Antibody substitutions against a helical site on a DUF1654 protein

How does an antibody cover a surface that is oily in some places and charged in others? The site on this DUF1654 domain-containing protein from Halomonadaceae is mostly helical, and it mixes aromatic and aliphatic side chains, which favor burial, with acidic and basic ones, which need partners when they lose their water.

Target: MPNPFSSYYQLSQRIQTAIQGANRRKCRQVHLRPEDGDNIDAWHRIISEIDENENVDITRSDTGWLVSWVPVEA

Starting antibody Fv: VH: QITLKESGPTLVKPTQTLTLTCTFSGFSFNIATMLISWIRQPPGKALEWLASIWPDDSKVNNPSLKSRLTVTKDTSKNQVVLTMTNMDPVDTATYYCARLDLVLPIPRGFDIWGQGTLVTVSS VL: DIQMTQSPSSLSTSVGDRVTITCRASQDVLSVLAWYQQKPGKAPKLLIYAADNLESGVASRFSGSGSGTDFTFTISSLQPEDVATYFCQQQYSAPLTFGQGTKLEIK

Co-folded model of the target and the binder:
């Protein structure tokens, strides 16, 4: 059974790395895909938290989530 | 104002089942990263985490007690319920419920606690 | 399971002194560690979260530092109202675990 605390923190680090990688490539979006063995409850928690950010837009896709971000002016 | 309050019996005999209710108010238990936990403290001893429950009904119990613990919720009543079977005098402790938010990037600690309820287990 | 070991177990010092309490985790907890204050008959009160973040409404004389396995809690200038027991707690991995506590008294 995955540990609901540590699996959440480990997944959050992986997602943060993906977003930072997209930023370094000068993209303003990234497609986040669950992998086999991921804690699906942790995925939903992280996606829900990201979705609360008004500078971020999330679209559900067939295989995961498309996360896009646009800077707020000022 | 955000509050949690524990209620239930204060005296339980060995082998009996303890049922405690945590009633919360001032917030909605619907944020995916938020959880409510049961934590106990025997007199003069360290706190011991018992169990946690999320709004999506995900649960985790302390493995040292896992077969004895059941945690449930009723969001329509703003309640989280702990059931603990086969009580023993060593389970005498103050029982707390507390709230934790796993929010990124800086996870919070248990920021809201109930006042606690002392449960004594004796014959 | 991750064990949390605090040092010292008790401490008696004077008002105005700097107080340092340490906490060691048996395994890496990153920075997912909190510090609580508990007075007799009361529930714990959160002071520090994520190792070094001061909880809202908590006096600035309280601070925390560290990461991984070694953590420090500091009171820069002890006040009479700081007499209490202090606990560290890791929330990185279930079972969530607390230190045994440090009882702080004034001479």
């Amino acid at each position: 059974m995955p540990n609901p605390f540590s699996s959440y923190y480990q997944l959050s680090q992986r997602i943060q790395t993906a977003i930072q990688g997209a930023n370094r490539r000068k993209c303003r979006q990234v497609h986040l895909r669950p992998e086999d063995g991921d804690n699906i409850d942790a995925w939903h928690r992280i996606i829900s938290e990201i979705d609360e950010n008004e500078n971020v837009d999330i679209t559900r896709s067939d295989t995961g989530w498309l996360v896009s971000w646009v800077p707020v002016e000022a | 104002q955000i509050t949690l309050k524990e209620s239930g019996p204060t005296l339980v005999k060995p082998t009996q089942t303890l049922t405690l209710t945590c009633t919360f108010s001032g917030f909605s238990f619907n944020i995916a990263t938020m959880l409510i936990s049961w934590i106990r403290q025997p007199p003069g001893k360290a706190l011991e985490w018992l169990a946690s429950i999320w709004p999506d009904d995900s649960k985790v119990n302390n493995p040292s007690l896992k077969s004895r613990l059941t945690v449930t919720k009723d969001t329509s009543k703003n309640q989280v319920v702990l059931t603990m079977t086969n009580m023993d005098p060593v389970d005498t402790a103050t029982y707390y419920c507390a709230r934790l938010d796993l929010v990124l990037p800086i996870p919070r600690g248990f920021d809201i606690w109930g006042q606690g309820t002392l449960v004594t287990v004796s014959s | 399971d991750i064990q949390m070991t605090q040092s010292p177990s008790s401490l008696s010092t004077s008002v105005g002194d700097r107080v340092t309490i340490t906490c060691r985790a048996s395994q890496d907890v990153l920075s997912v560690l909190a510090w609580y204050q508990q007075k007799p008959g009361k529930a714990p009160k959160l002071l520090i979260y994520a190792a070094d973040n001061l909880e809202s409404g908590v006096a600035s004389r309280f601070s925390g530092s560290g990461s991984g396995t070694d953590f420090t809690f500091t009171i820069s200038s002890l006040q009479p109202e700081d007499v209490a027991t202090y606990f560290c707690q890791q929330q990185y991995s279930a079972p969530l675990t607390f230190g045994q506590g440090t009882k702080l008294e004034i001479k």

The prefixes H: and L: mark the antibody's heavy and light chains, and residues without a prefix belong to the target. Numbering runs sequentially along each chain, not by an antibody scheme. All structures and binding changes here are computed, not measured. Each variant is made from, and compared with, the template, meaning the best design so far.

1. Problem: In CDR-H3, H:Leu104 lies against Tyr8, Ser12 and Glu49, and its backbone hydrogen-bonds to Glu49. What does H:L104F do? Solution: It is expected to help greatly, and the variant becomes the template. The phenylalanine meets Ser12 and Glu49 and also reaches Ile15, Gln16, Ile46 and Ile50, while its backbone bonds to Tyr8. Elsewhere, H:Thr33 gains a hydrogen bond to Glu49, and L:Gln91 to Tyr9. The larger ring probably fills an isoleucine-lined patch that leucine cannot reach.

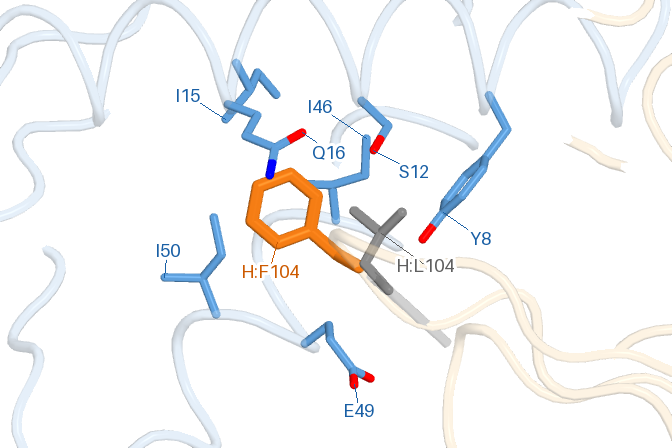
H:L104F among Tyr8, Ser12, Ile15, Ile46, Glu49 and Ile50, with the old side chain gray, the new one orange and target residues blue. Throughout, dashed lines are the polar contacts of just the one model drawn; the description keeps to bonds found in a majority of the models.

2. Problem: H:Ser58 in CDR-H2 hydrogen-bonds to Arg45, and L:Leu30 in CDR-L1 grazes Gln13. What follows from H:S58T together with L:L30E? Solution: Little change is expected, so the template stays. Threonine keeps the bond to Arg45, as suits another hydroxyl side chain, and the glutamate only brushes Gln10.

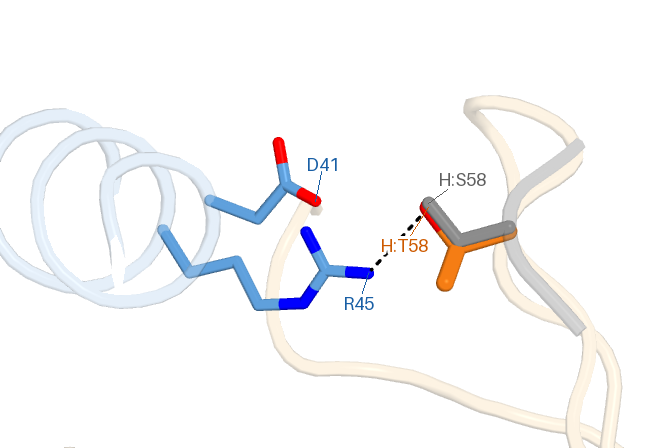
H:S58T beside Asp41 and Arg45.

3. Problem: H:Trp54 in CDR-H2 rests on Pro4, Phe5 and Arg45. How does H:W54D, which offers that arginine an acid, fare? Solution: The substitution is expected to hurt and is set aside. The aspartate finds no lasting contact, the antibody shifts on the target, and H:Ala32 loses Arg45 while H:Thr33 loses Tyr8. A small carboxylate apparently cannot replace the broad face of an indole.

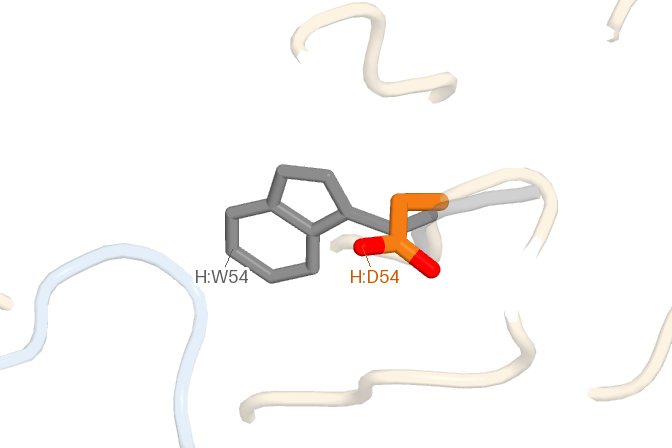
H:W54D, with the old binder laid onto the new pose and no target residue near enough to draw.

4. Problem: L:Ala94 in CDR-L3 touches Phe5 and hydrogen-bonds to Asn3 through its backbone. What comes of L:A94T? Solution: It is expected neither to help nor to hurt, and alanine stays. Threonine preserves these contacts and adds packing and a side-chain hydrogen bond with Asn3. That bond may merely repay the cost of taking polar groups away from water.

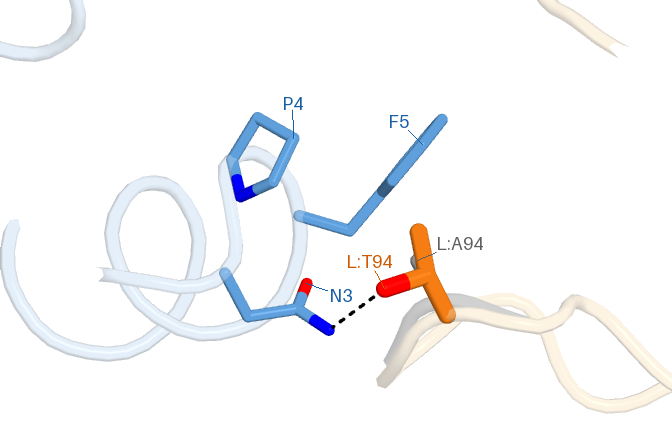
L:A94T with Asn3, Pro4 and Phe5.

5. Problem: H:Ser58 hydrogen-bonds to Arg45, and L:Ser93 in CDR-L3 to Asn3. What if H:S58K and L:S93N are made together? Solution: The pair is expected to help, and both enter the template. The lysine trades the Arg45 bond for a salt bridge with Asp41, while the asparagine bonds to and lies against Asn3 and Ser6. A positive charge plausibly suits a spot where Asp41 sits near another acid, H:Asp56, but this variant alone cannot divide the credit.

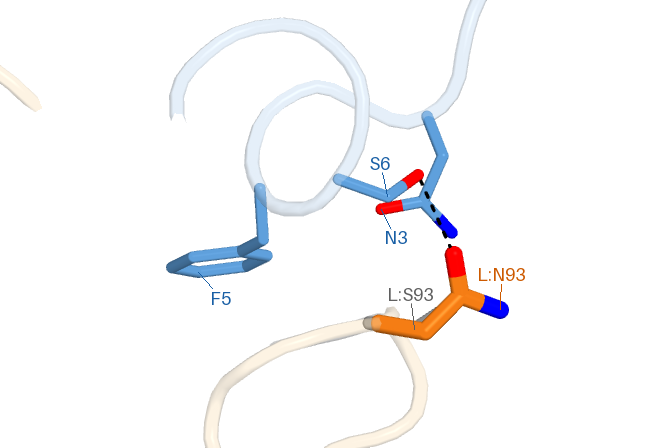
L:S93N with Asn3, Phe5 and Ser6.

6. Problem: H:Val103 in CDR-H3 makes only glancing contact with Tyr8 and Glu49. What happens when H:V103G removes its side chain? Solution: The removal is expected to help, giving a new template. The glycine backbone hydrogen-bonds to Tyr8, the H:Leu102 backbone bonds to Tyr9, and H:Trp49 and H:Leu100 meet Phe5. H:Asp101 is no longer close to the like-charged Glu49, although H:Phe104 gives up its Tyr8 bond and Gln16 contact. Glycine's small size and backbone freedom probably let the loop settle more comfortably.

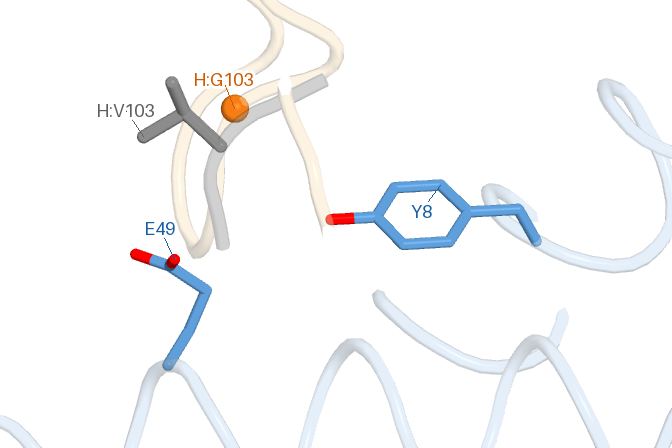
H:V103G near Tyr8 and Glu49.

7. Problem: L:Gln91 in CDR-L3 leans on Tyr9 and hydrogen-bonds to it. What is the effect of L:Q91G? Solution: Predicted binding is about the same, and the template is kept. Glycine only skims Phe5 and Tyr9, and L:Tyr92 stops packing against Gln10. The glutamine's contacts seem to bring little net benefit.

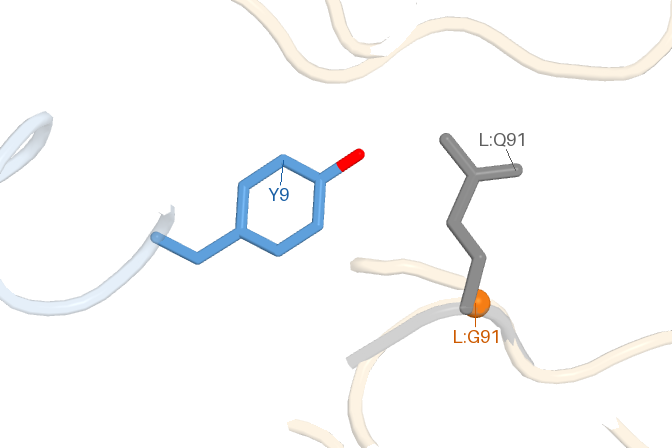
L:Q91G beside Tyr9.

8. Problem: H:Trp54 still covers Pro4, Phe5 and Arg45. Glutamate reaches farther than aspartate, so what does H:W54E do? Solution: It is expected to hurt badly, and tryptophan stays. The antibody takes a different position, with the glutamate hydrogen-bonding to the side chain and backbone of Ser6. H:Ala32 and H:Thr33 lose their packing against Arg45, and H:Thr33 also leaves Tyr8. The new polar contacts appear to be poor compensation for the aromatic surface.

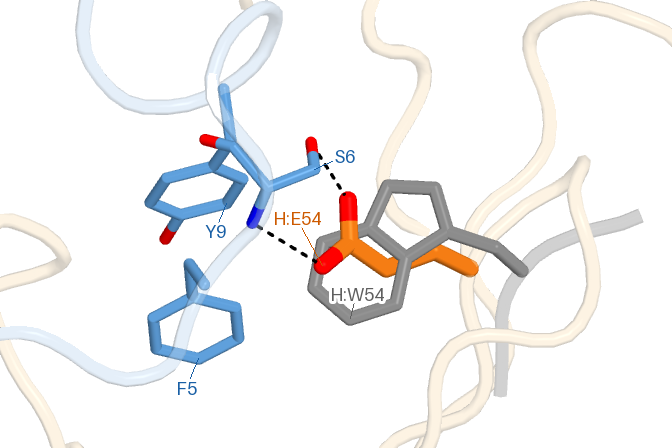
H:W54E with Phe5, Ser6 and Tyr9, the old binder laid onto the new pose.

9. Problem: H:Thr33 in CDR-H1 sits against Tyr8, Arg45 and Glu49, hydrogen-bonding to the last, and L:Leu96 in CDR-L3 touches Phe5. How does H:T33N with L:L96F turn out? Solution: Together they are expected to hurt severely, and neither is kept. The complex cannot be placed with confidence, so there are no new contacts to interpret. Asparagine may fit the threonine's niche poorly, or phenylalanine may crowd Phe5, but neither substitution can be singled out.

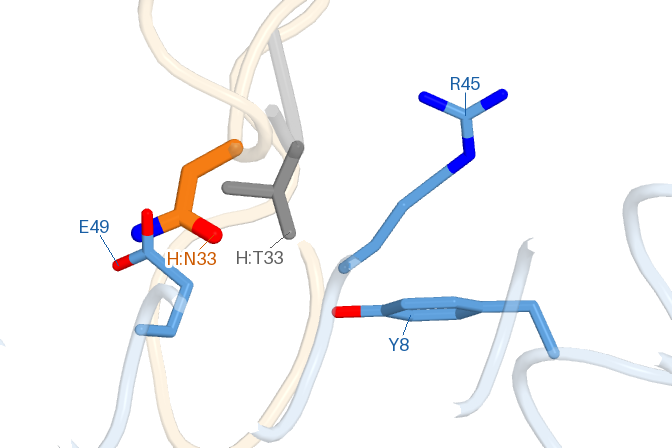
H:T33N with Tyr8, Arg45 and Glu49, the variant laid onto the template's pose.

10. Problem: L:Tyr92 in CDR-L3 spans Ser6, Tyr9 and Gln10, hydrogen-bonds to Gln10, and pairs its backbone with that of Ser6. What does L:Y92S change? Solution: The expected effect is roughly neutral, leaving the template as it is. Serine retains only the backbone bond, and neighboring L:Asn93 loses its bonds to Asn3 and Ser6. The contacts do not explain why so much can go, though the backbone pairing may be the part that matters.

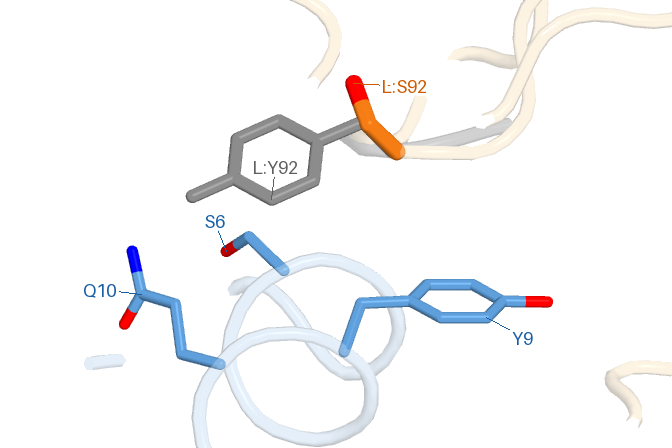
L:Y92S with Ser6, Tyr9 and Gln10.

11. Problem: L:Gln91 offers Tyr9 both packing and a hydrogen bond. What if L:Q91L makes it nonpolar? Solution: No real difference is expected, so glutamine remains. Leucine makes only faint contact with Phe5 and Tyr9. Taken with the glycine variant, this suggests a position that asks little of its side chain.

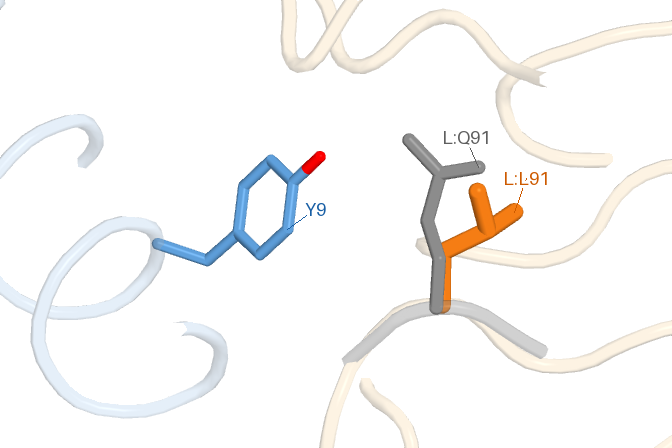
L:Q91L beside Tyr9.

12. Problem: The template has acquired H:Lys58, H:Gly103 and L:Asn93 since variant 3, and H:Trp54 still contacts Pro4, Phe5 and Arg45. How does H:W54D fare in this setting? Solution: Here it is expected to hurt greatly, and it is again dropped. No reliable arrangement of the complex emerges. Every acidic replacement points the same way, suggesting that the tryptophan helps seat the antibody.

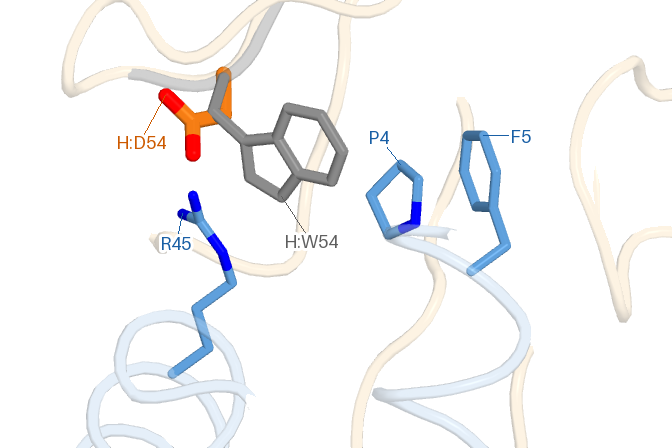
H:W54D with Pro4, Phe5 and Arg45, the variant laid onto the template's pose.

13. Problem: L:Asn93 rests on Asn3 and hydrogen-bonds to Asn3 and Ser6. What happens when L:N93S restores serine? Solution: Binding is expected to hold about level, and the template keeps asparagine. Serine bonds to Asn3 alone. By inference, H:Lys58 supplies most of the gain in variant 5, although the template has changed in between.

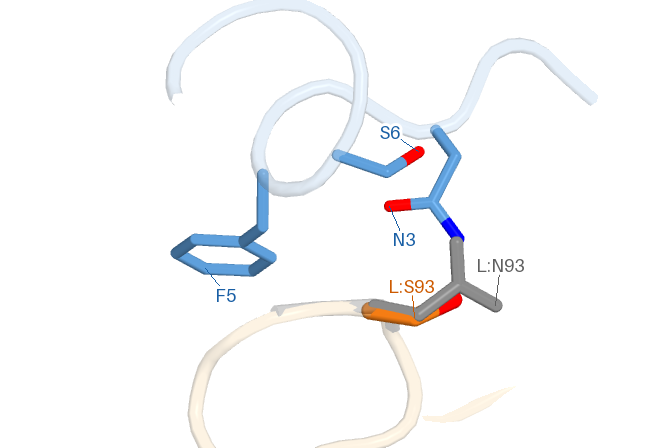
L:N93S with Asn3, Phe5 and Ser6.

14. Problem: H:Asp56 in CDR-H2 forms a salt bridge with Arg45 but lies near the like-charged Asp41. Which way does the uncharged H:D56T tip the balance? Solution: This substitution is expected to hurt a great deal, so aspartate stays. Threonine holds no stable contact with the target, though H:Phe104 picks up Glu49. The salt bridge is probably worth much more than relief from the repulsion, which H:Lys58 may already soften.

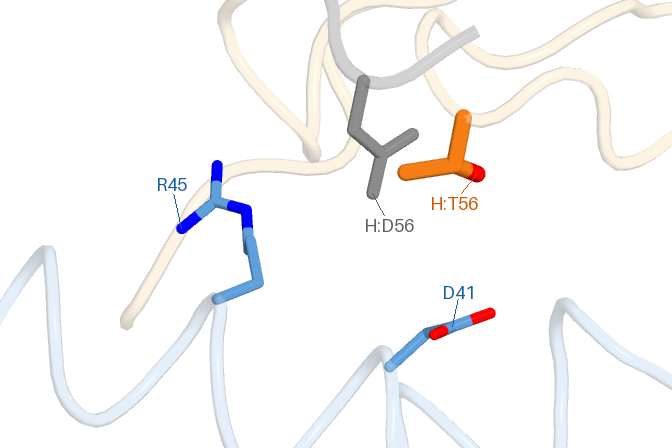
H:D56T beside Asp41 and Arg45.

15. Problem: H:Gly103 bonds to Tyr8 through its backbone, with Glu49 nearby. What does a positive side chain, H:G103R, bring? Solution: Arginine is expected to hurt and is not adopted. It lies against Glu49 without forming a salt bridge, and the glycine's bond to Tyr8 is gone. The H:Leu102 backbone switches from Tyr9 to Tyr8, and the H:Phe104 backbone bonds to Glu49. As with valine, a side chain here seems to prevent the loop arrangement that glycine allows.

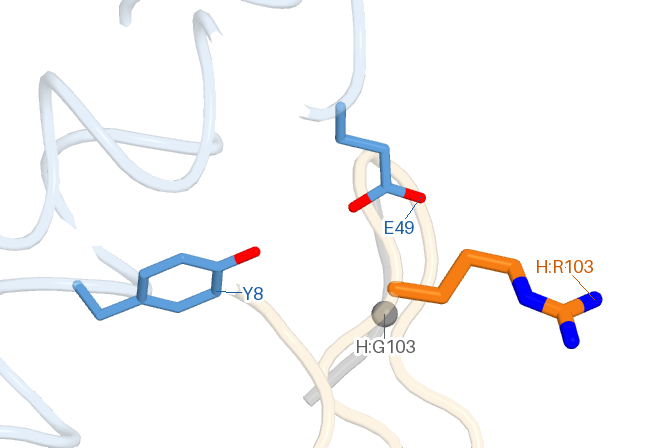
H:G103R near Tyr8 and Glu49.

The best design overall is variant 6, which carries H:S58K, H:V103G, H:L104F and L:S93N. It is predicted to bind far better than the start, and its interface is modelled with confidence.

Final antibody Fv: VH: QITLKESGPTLVKPTQTLTLTCTFSGFSFNIATMLISWIRQPPGKALEWLASIWPDDKKVNNPSLKSRLTVTKDTSKNQVVLTMTNMDPVDTATYYCARLDLGFPIPRGFDIWGQGTLVTVSS VL: DIQMTQSPSSLSTSVGDRVTITCRASQDVLSVLAWYQQKPGKAPKLLIYAADNLESGVASRFSGSGSGTDFTFTISSLQPEDVATYFCQQQYNAPLTFGQGTKLEIK

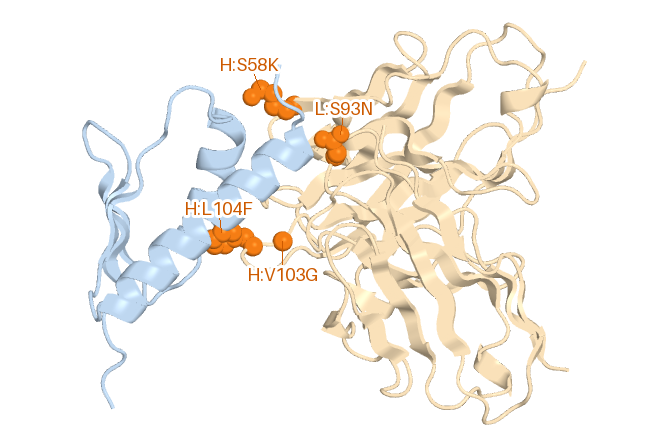
The whole final complex, with the target pale blue, the binder pale orange and the side chains that differ from the start as orange spheres.

What, then, does this target want from a binder? The predictions favor large aromatic side chains on the heavy chain: H:Phe104 against Ile15, Ile46 and Ile50, and H:Trp54 across Pro4, Phe5 and Arg45. They favor matched charges in CDR-H2, clearly H:Asp56 for Arg45 and probably H:Lys58 for Asp41. They also favor H:Gly103, with which the CDR-H3 backbone bonds to Tyr8 and Tyr9.

The light chain looks more forgiving, since the single substitutions tried from L:Gln91 through L:Ala94 change predicted binding little, even when hydrogen bonds come or go. The predictions argue against an acid in place of H:Trp54, threonine in place of H:Asp56, valine or arginine in place of H:Gly103, and the combination of H:T33N with L:L96F.